The starting design is a 64-residue helical minibinder set against MazF, a toxin and transcriptional modulator from Desulfurellales.

Target sequence: MTRYSFGDIVIIGFPFTNMNNAVMRPAMVLVDIGDEDVIVCKITSQKRDVDTDLYINNWRDKGLLRQSYVRLSKIATLNRKDIKKKMDRLNEEDIEKAKDILRKLLEL

Starting design: SVEEIIAAKLKFEEFIAEVLEEKENEKLAQKLEPLYYRFLVEQYDENVRKEILREANKIVREIQ

The binder lays its second helix across the target. Its Y37, L40 and V41 cover a patch around target I11, while E26, Q30 and E33 meet target S45, Q46 and R66. The first helix adds contacts with target L65 and R66.

Nothing here is measured in a lab: structures and outcomes alike are computed predictions. Each mutant is built from and compared with the reference, the best design so far. All mutations are in the binder.

## Positions 36 and 42

What do Y to A at position 36 and E to F at 42 do? Y36 hydrogen-bonds to the backbone of target G63 and rests on target L65; E42 grazes target M24.

The mutant ranks worse and is dropped. F42 settles against target M24, but A36 loses the hydrogen bond and hardly reaches L65, probably the greater cost.

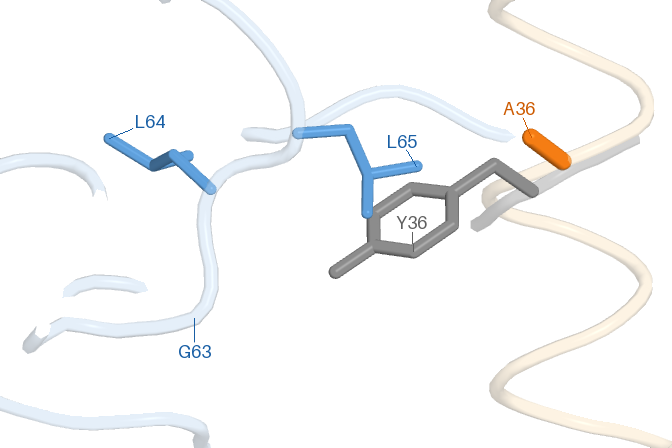
Y to A at 36 near target G63, L64 and L65, with the old side chain gray, the new one orange and target residues blue. Throughout, dashed lines are the polar contacts of just the one model drawn; the description keeps to bonds found in a majority of the models.

## Positions 17 and 18

What about A to V at position 17 and E to K at 18, neither in steady contact with the target?

The pair is predicted to bind more tightly and becomes the reference. V17 just brushes target L65 and K18 finds no partner, so the contacts explain little.

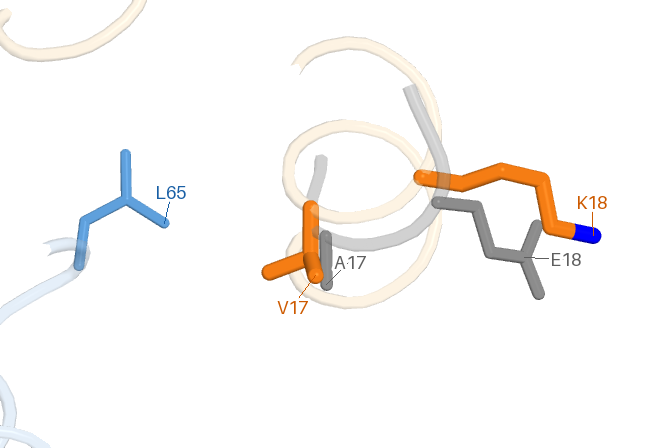
A to V at 17 and E to K at 18, with target L65.

## Positions 29, 34, 40 and 62

How do A to L at position 29, P to V at 34, L to K at 40 and E to A at 62 fare? A29, P34 and L40 lie against target R66, V23 and I11 respectively; E62 has no steady partner.

This mutant ranks better, and all four mutations carry forward. K40 keeps target I11, adds M87 and makes a backbone hydrogen bond with K85, while L29 and V34 touch only lightly. Lysine's long reach may help, as may removing a helical proline, but neither is isolated.

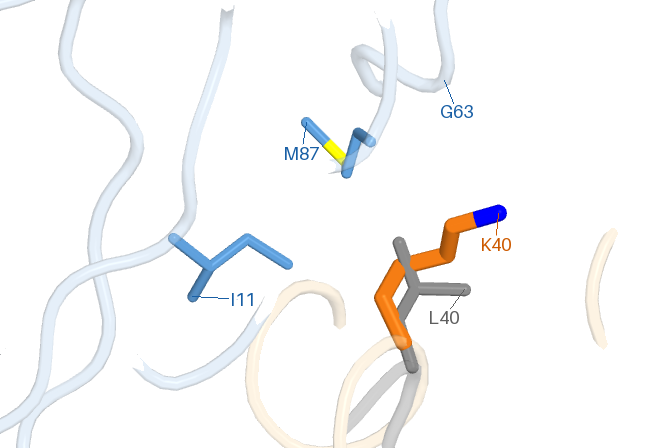
L to K at 40, with target I11, G63 and M87.

## Positions 9, 10, 33 and 40

What follows from K to R at position 9, L to F at 10, E to H at 33 and K to E at 40? K9 and L10 sit near target R60, E33 hydrogen-bonds to target S45, and K40 spans target I11, K85 and M87.

The mutant ranks far worse and is discarded. It cannot be placed reliably on the target, leaving no contacts to interpret and no single mutation to blame.

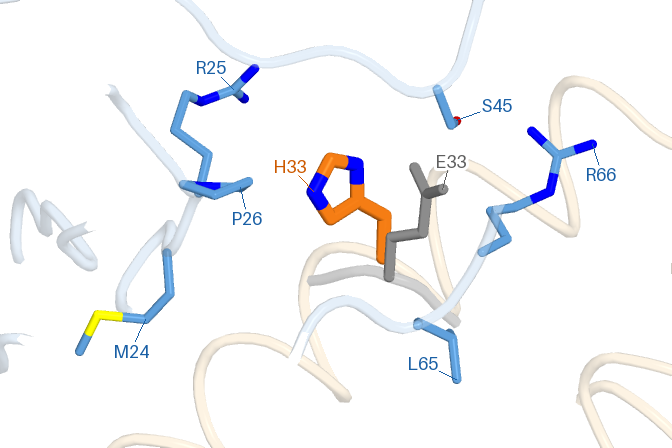
E to H at 33, laid onto the reference's pose, with target M24, R25, P26, S45, L65 and R66.

## Positions 15 and 34

What if F goes to Q at position 15 and V to E at 34? F15 has no steady target contact, and V34 skims target A22, V23 and M24.

Predicted binding is weaker, so the reference stands. E34 gains a salt bridge with target R25, but binder E13 loses its own with R60. Removing F15 might also loosen the binder's fold.

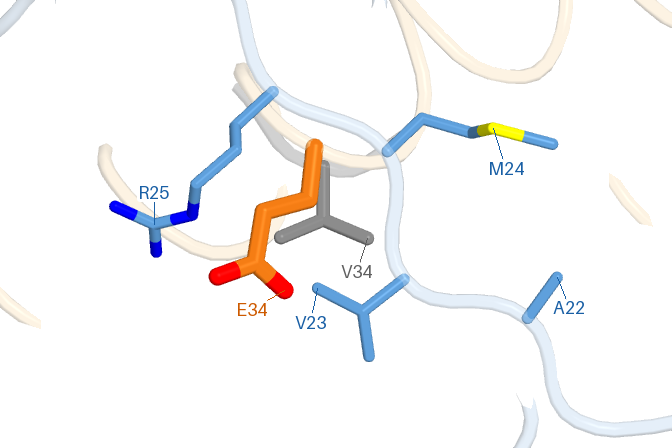
V to E at 34, with target A22, V23, M24 and R25.

## Positions 13 and 45

Do E to F at position 13 and D to S at 45 matter? E13 forms a salt bridge with target R60, while D45 sits in a binder loop without a steady partner.

The ranking hardly moves, and neither is kept. F13 only grazes target L65, but binder E21 and E26 gain salt bridges with target R66, perhaps offsetting the lost one.

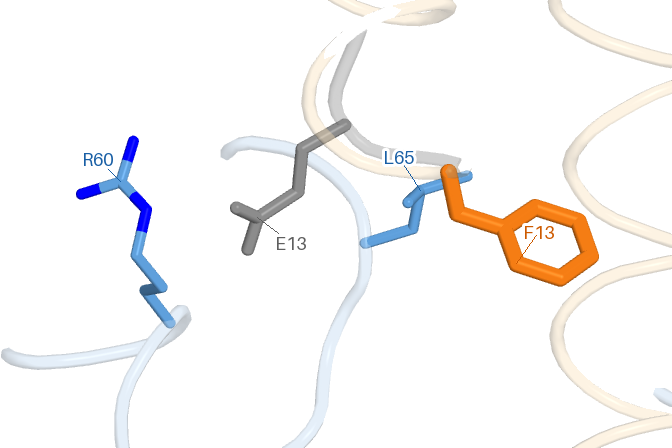
E to F at 13, with target R60 and L65.

## Positions 9 and 13

And K to M at position 9, together with E to F at 13? K9 holds a positive charge near target R60, the salt-bridge partner of E13.

This pair ranks better and becomes the reference. The contacts shift as in the previous mutant, and M9 has no steady partner. The comparison suggests that removing the repulsion with target R60 helps, though the two mutants also differ at position 45.

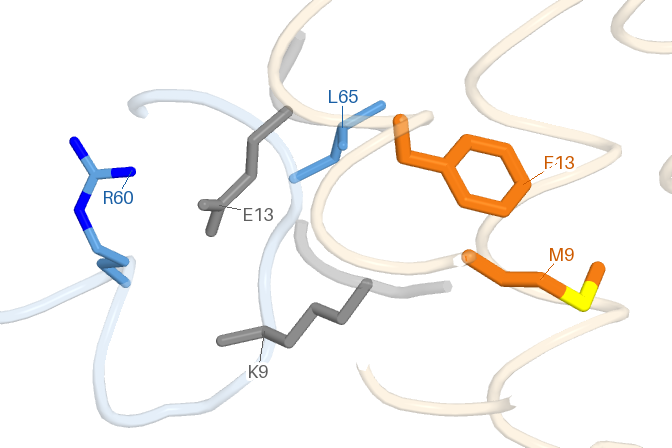
E to F at 13 and K to M at 9, with target R60 and L65.

## Positions 13, 26, 30 and 37

What comes of F to I at position 13, E to Q at 26, Q to H at 30 and Y to V at 37? F13 and Q30 lightly touch target L65 and Q46, and E26 bonds to target Q46 and R66. Y37 nestles among target I11, M24, P26, L64 and M87, hydrogen-bonding to the L65 backbone.

The mutant ranks far worse and is dropped. Q26 gives up both bonds, and V37 loses its hydrogen bond along with target P26, L64 and M87. Valine probably cannot stand in for tyrosine's ring and hydroxyl.

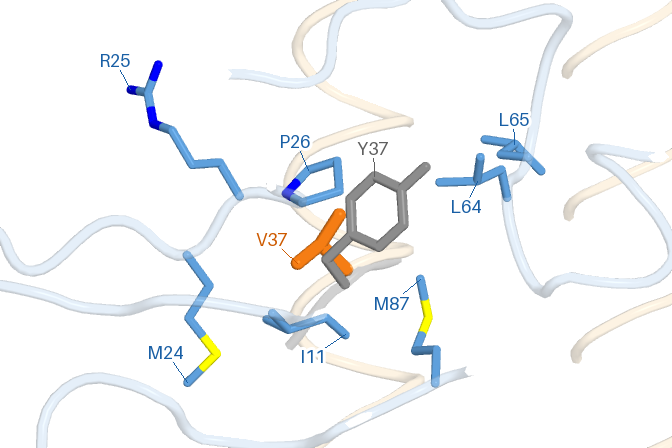
Y to V at 37, with target I11, M24, R25, P26, L64, L65 and M87.

## Positions 26 and 33

What about E to V at position 26 and E to D at 33? Both glutamates pair with target R66, and they hydrogen-bond to target Q46 and S45 respectively.

Predicted binding is about the same, and the reference stays. V26 loses contact and binder E21 lets go of target R66, but D33 keeps its salt bridge. One acid facing that arginine may be enough.

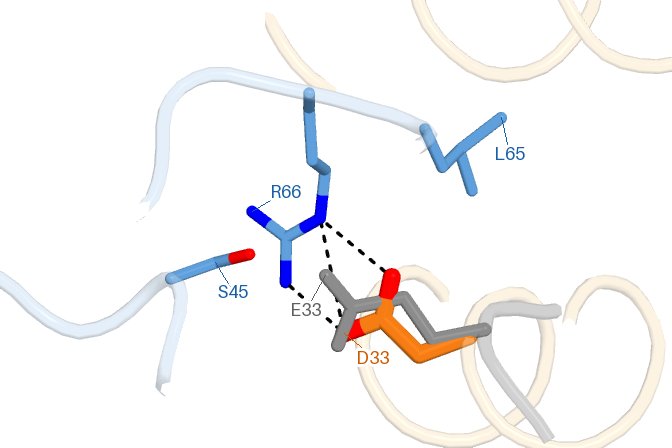
E to D at 33, with target S45, L65 and R66.

## Positions 13, 29, 30 and 32

How does the design take F to L at position 13, L to Y at 29, Q to L at 30 and L to I at 32? L29 and L32 rest on target R66 and L65; F13 and Q30 make only glancing contacts.

It ranks far worse, and none is kept. Y29 hydrogen-bonds to target R66 and reaches L65, but the other three lose contact, and binder E33 releases target S45. The bulky tyrosine may disturb its neighbors.

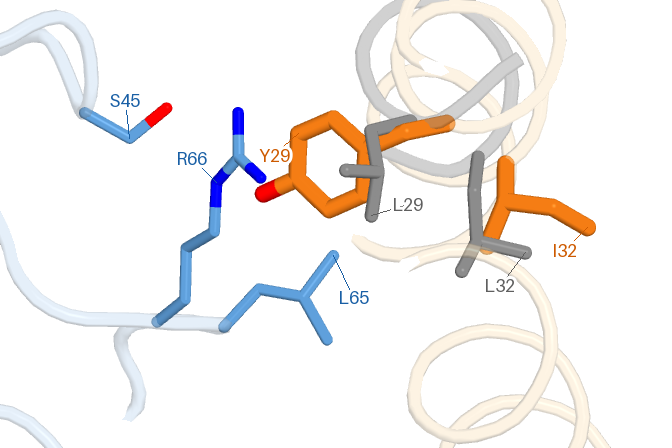
L to Y at 29 and L to I at 32, with target S45, L65 and R66.

## Positions 37 and 41

What do Y to D at position 37 and V to W at 41 bring? Y37 fills its pocket, and V41 lies against target I11 and K84.

Binding is predicted to be much weaker, and the pair is discarded. D37 forms a salt bridge with target R25 but keeps only M24 of the pocket, and W41 leaves I11. A charge seems a poor substitute for covering this oily patch.

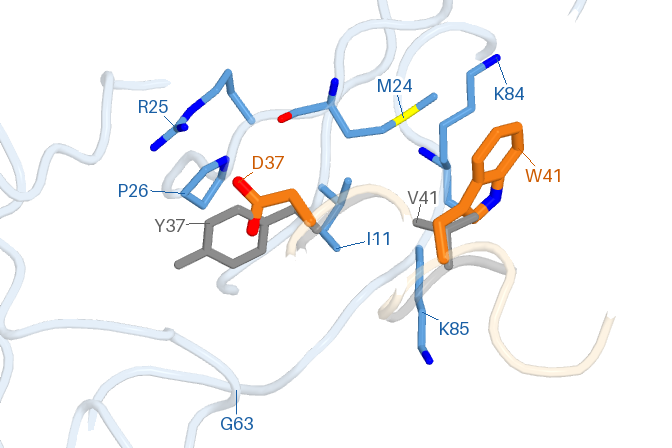
Y to D at 37 and V to W at 41, with target I11, M24, R25, P26, G63, K84 and K85.

## Positions 36 and 37

What happens with Y to N at position 36 and Y to I at 37? These tyrosines cover the target's loop from G63 to L65, each hydrogen-bonding to its backbone.

The mutant ranks far below the reference, which stays. N36 keeps its bond to target G63 but covers less of the loop, while I37 loses L64, M87 and the bond to L65. Hydrophobicity alone appears insufficient at 37.

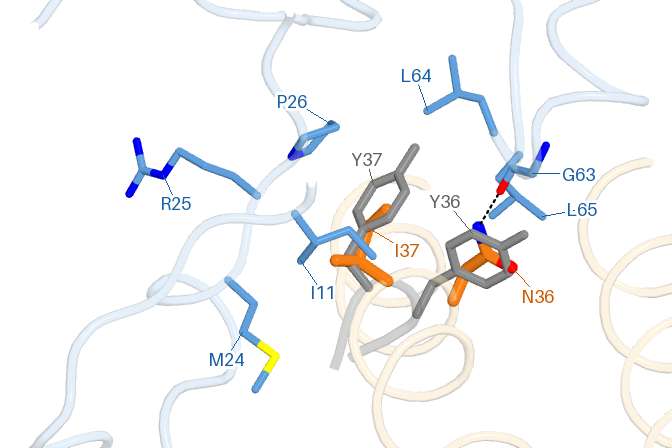
Y to I at 37 and Y to N at 36, with target I11, M24, R25, P26, G63, L64 and L65.

## Positions 26, 29, 30 and 34

What of E to R at position 26, L to N at 29, Q to I at 30 and V to M at 34? E26 and L29 meet target R66, E26 and Q30 reach target Q46, and V34 touches target V23.

This set is predicted to bind more weakly and is dropped. N29 hydrogen-bonds to target R66, but salt bridges from binder positions 21 and 26 vanish. Since valine at 26 is tolerated with similar losses, a positive charge near R66 is a plausible culprit.

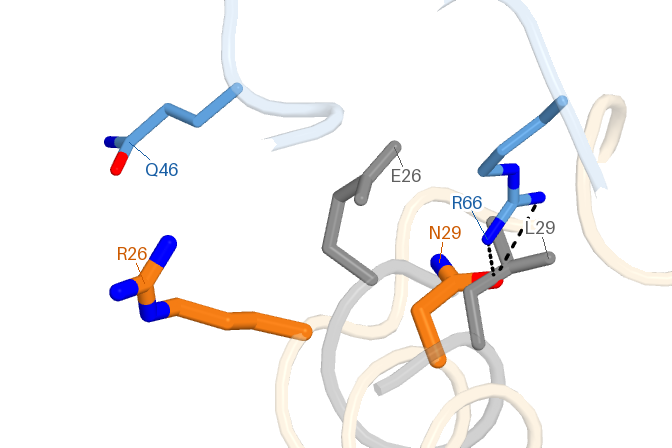
E to R at 26 and L to N at 29, with target Q46 and R66.

## Positions 29, 30, 44 and 61

Do L to A at position 29, Q to E at 30, Y to G at 44 and R to K at 61 shift anything? L29 leans on target R66, Q30 brushes target Q46, and the other two lack steady partners.

The mutant ranks level with the reference and is not adopted. E30 gains a hydrogen bond to target Q46 while A29 recedes from R66; these may cancel, or both may matter little.

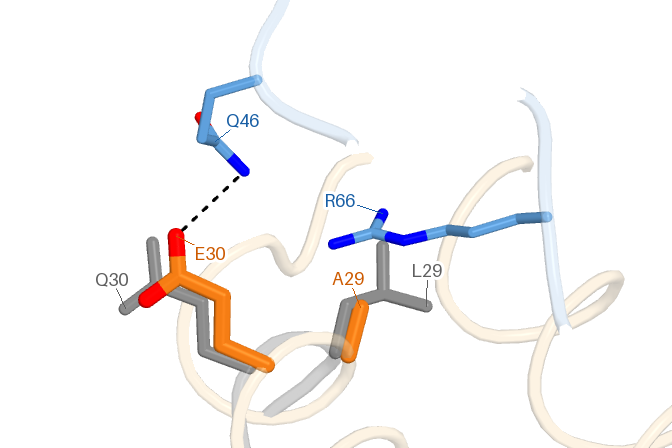
Q to E at 30 and L to A at 29, with target Q46 and R66.

## Positions 33 and 37

How do E to Y at position 33 and Y to W at 37 fare? E33 bonds to target S45 and R66, and Y37 to the backbone of target L65.

They rank far worse and are set aside. W37 still fills the pocket but loses the hydrogen bond, and Y33 trades its salt bridge and S45 bond for packing and a bond to the R66 backbone. Bulk apparently cannot replace those polar contacts.

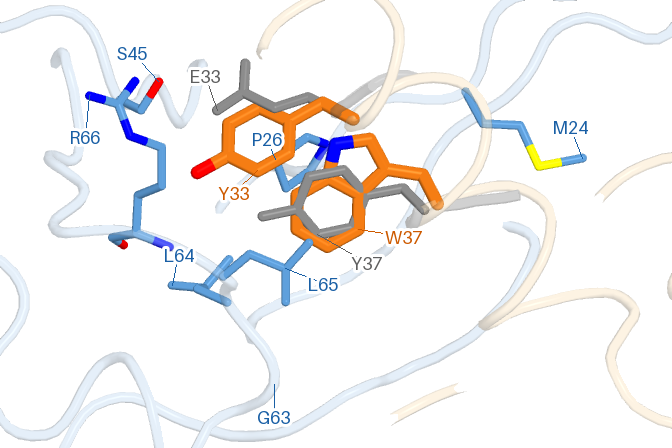
Y to W at 37 and E to Y at 33, with target M24, P26, S45, G63, L64, L65 and R66.

## Positions 17 and 41

What about V to E at position 17 and V to Q at 41? V17 sits against target L65, and V41 against target I11 and K84.

Predicted binding is far weaker, and the reference holds. Both replacements keep those contacts, but binder Y37 and K40 lose target I11. Polar groups probably suit these hydrophobic spots poorly.

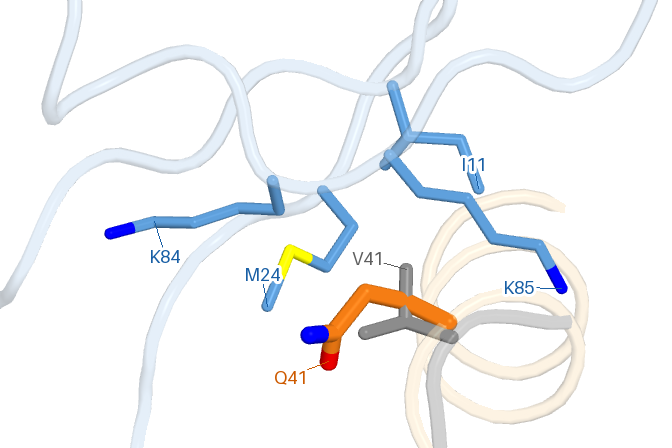
V to Q at 41, with target I11, M24, K84 and K85.

## What this target wants

The best design is the reference set by K to M at 9 and E to F at 13. It also carries V17, K18, L29, V34, K40 and A62, and ranks far better than the start, with a confidently predicted interface.

Final design: SVEEIIAAMLKFFEFIVKVLEEKENEKLLQKLEVLYYRFKVEQYDENVRKEILREANKIVRAIQ

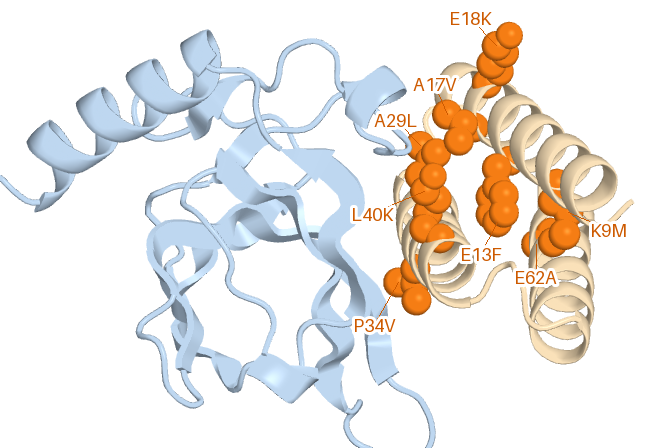
The final complex, with the target pale blue, the binder pale orange and side chains that differ from the start as orange spheres.

The predictions favor tyrosine at binder position 37, filling the pocket around target I11, M24 and P26 while hydrogen-bonding to the L65 backbone. Every mutant replacing it ranks far worse, though each carries other mutations too. They also favor tyrosine at 36 along the target's loop, lysine at 40 reaching target M87, valine at 41 against target I11, and nonpolar residues at 17 and 32 beside target L65. An acid at 33 suits target R66, while the glutamates at 21 and 26 look more dispensable.

The predictions argue against positive charges near target R60 and R66, polar replacements at 17 and 41, and giving up the hydrophobic patch for a salt bridge with target R25.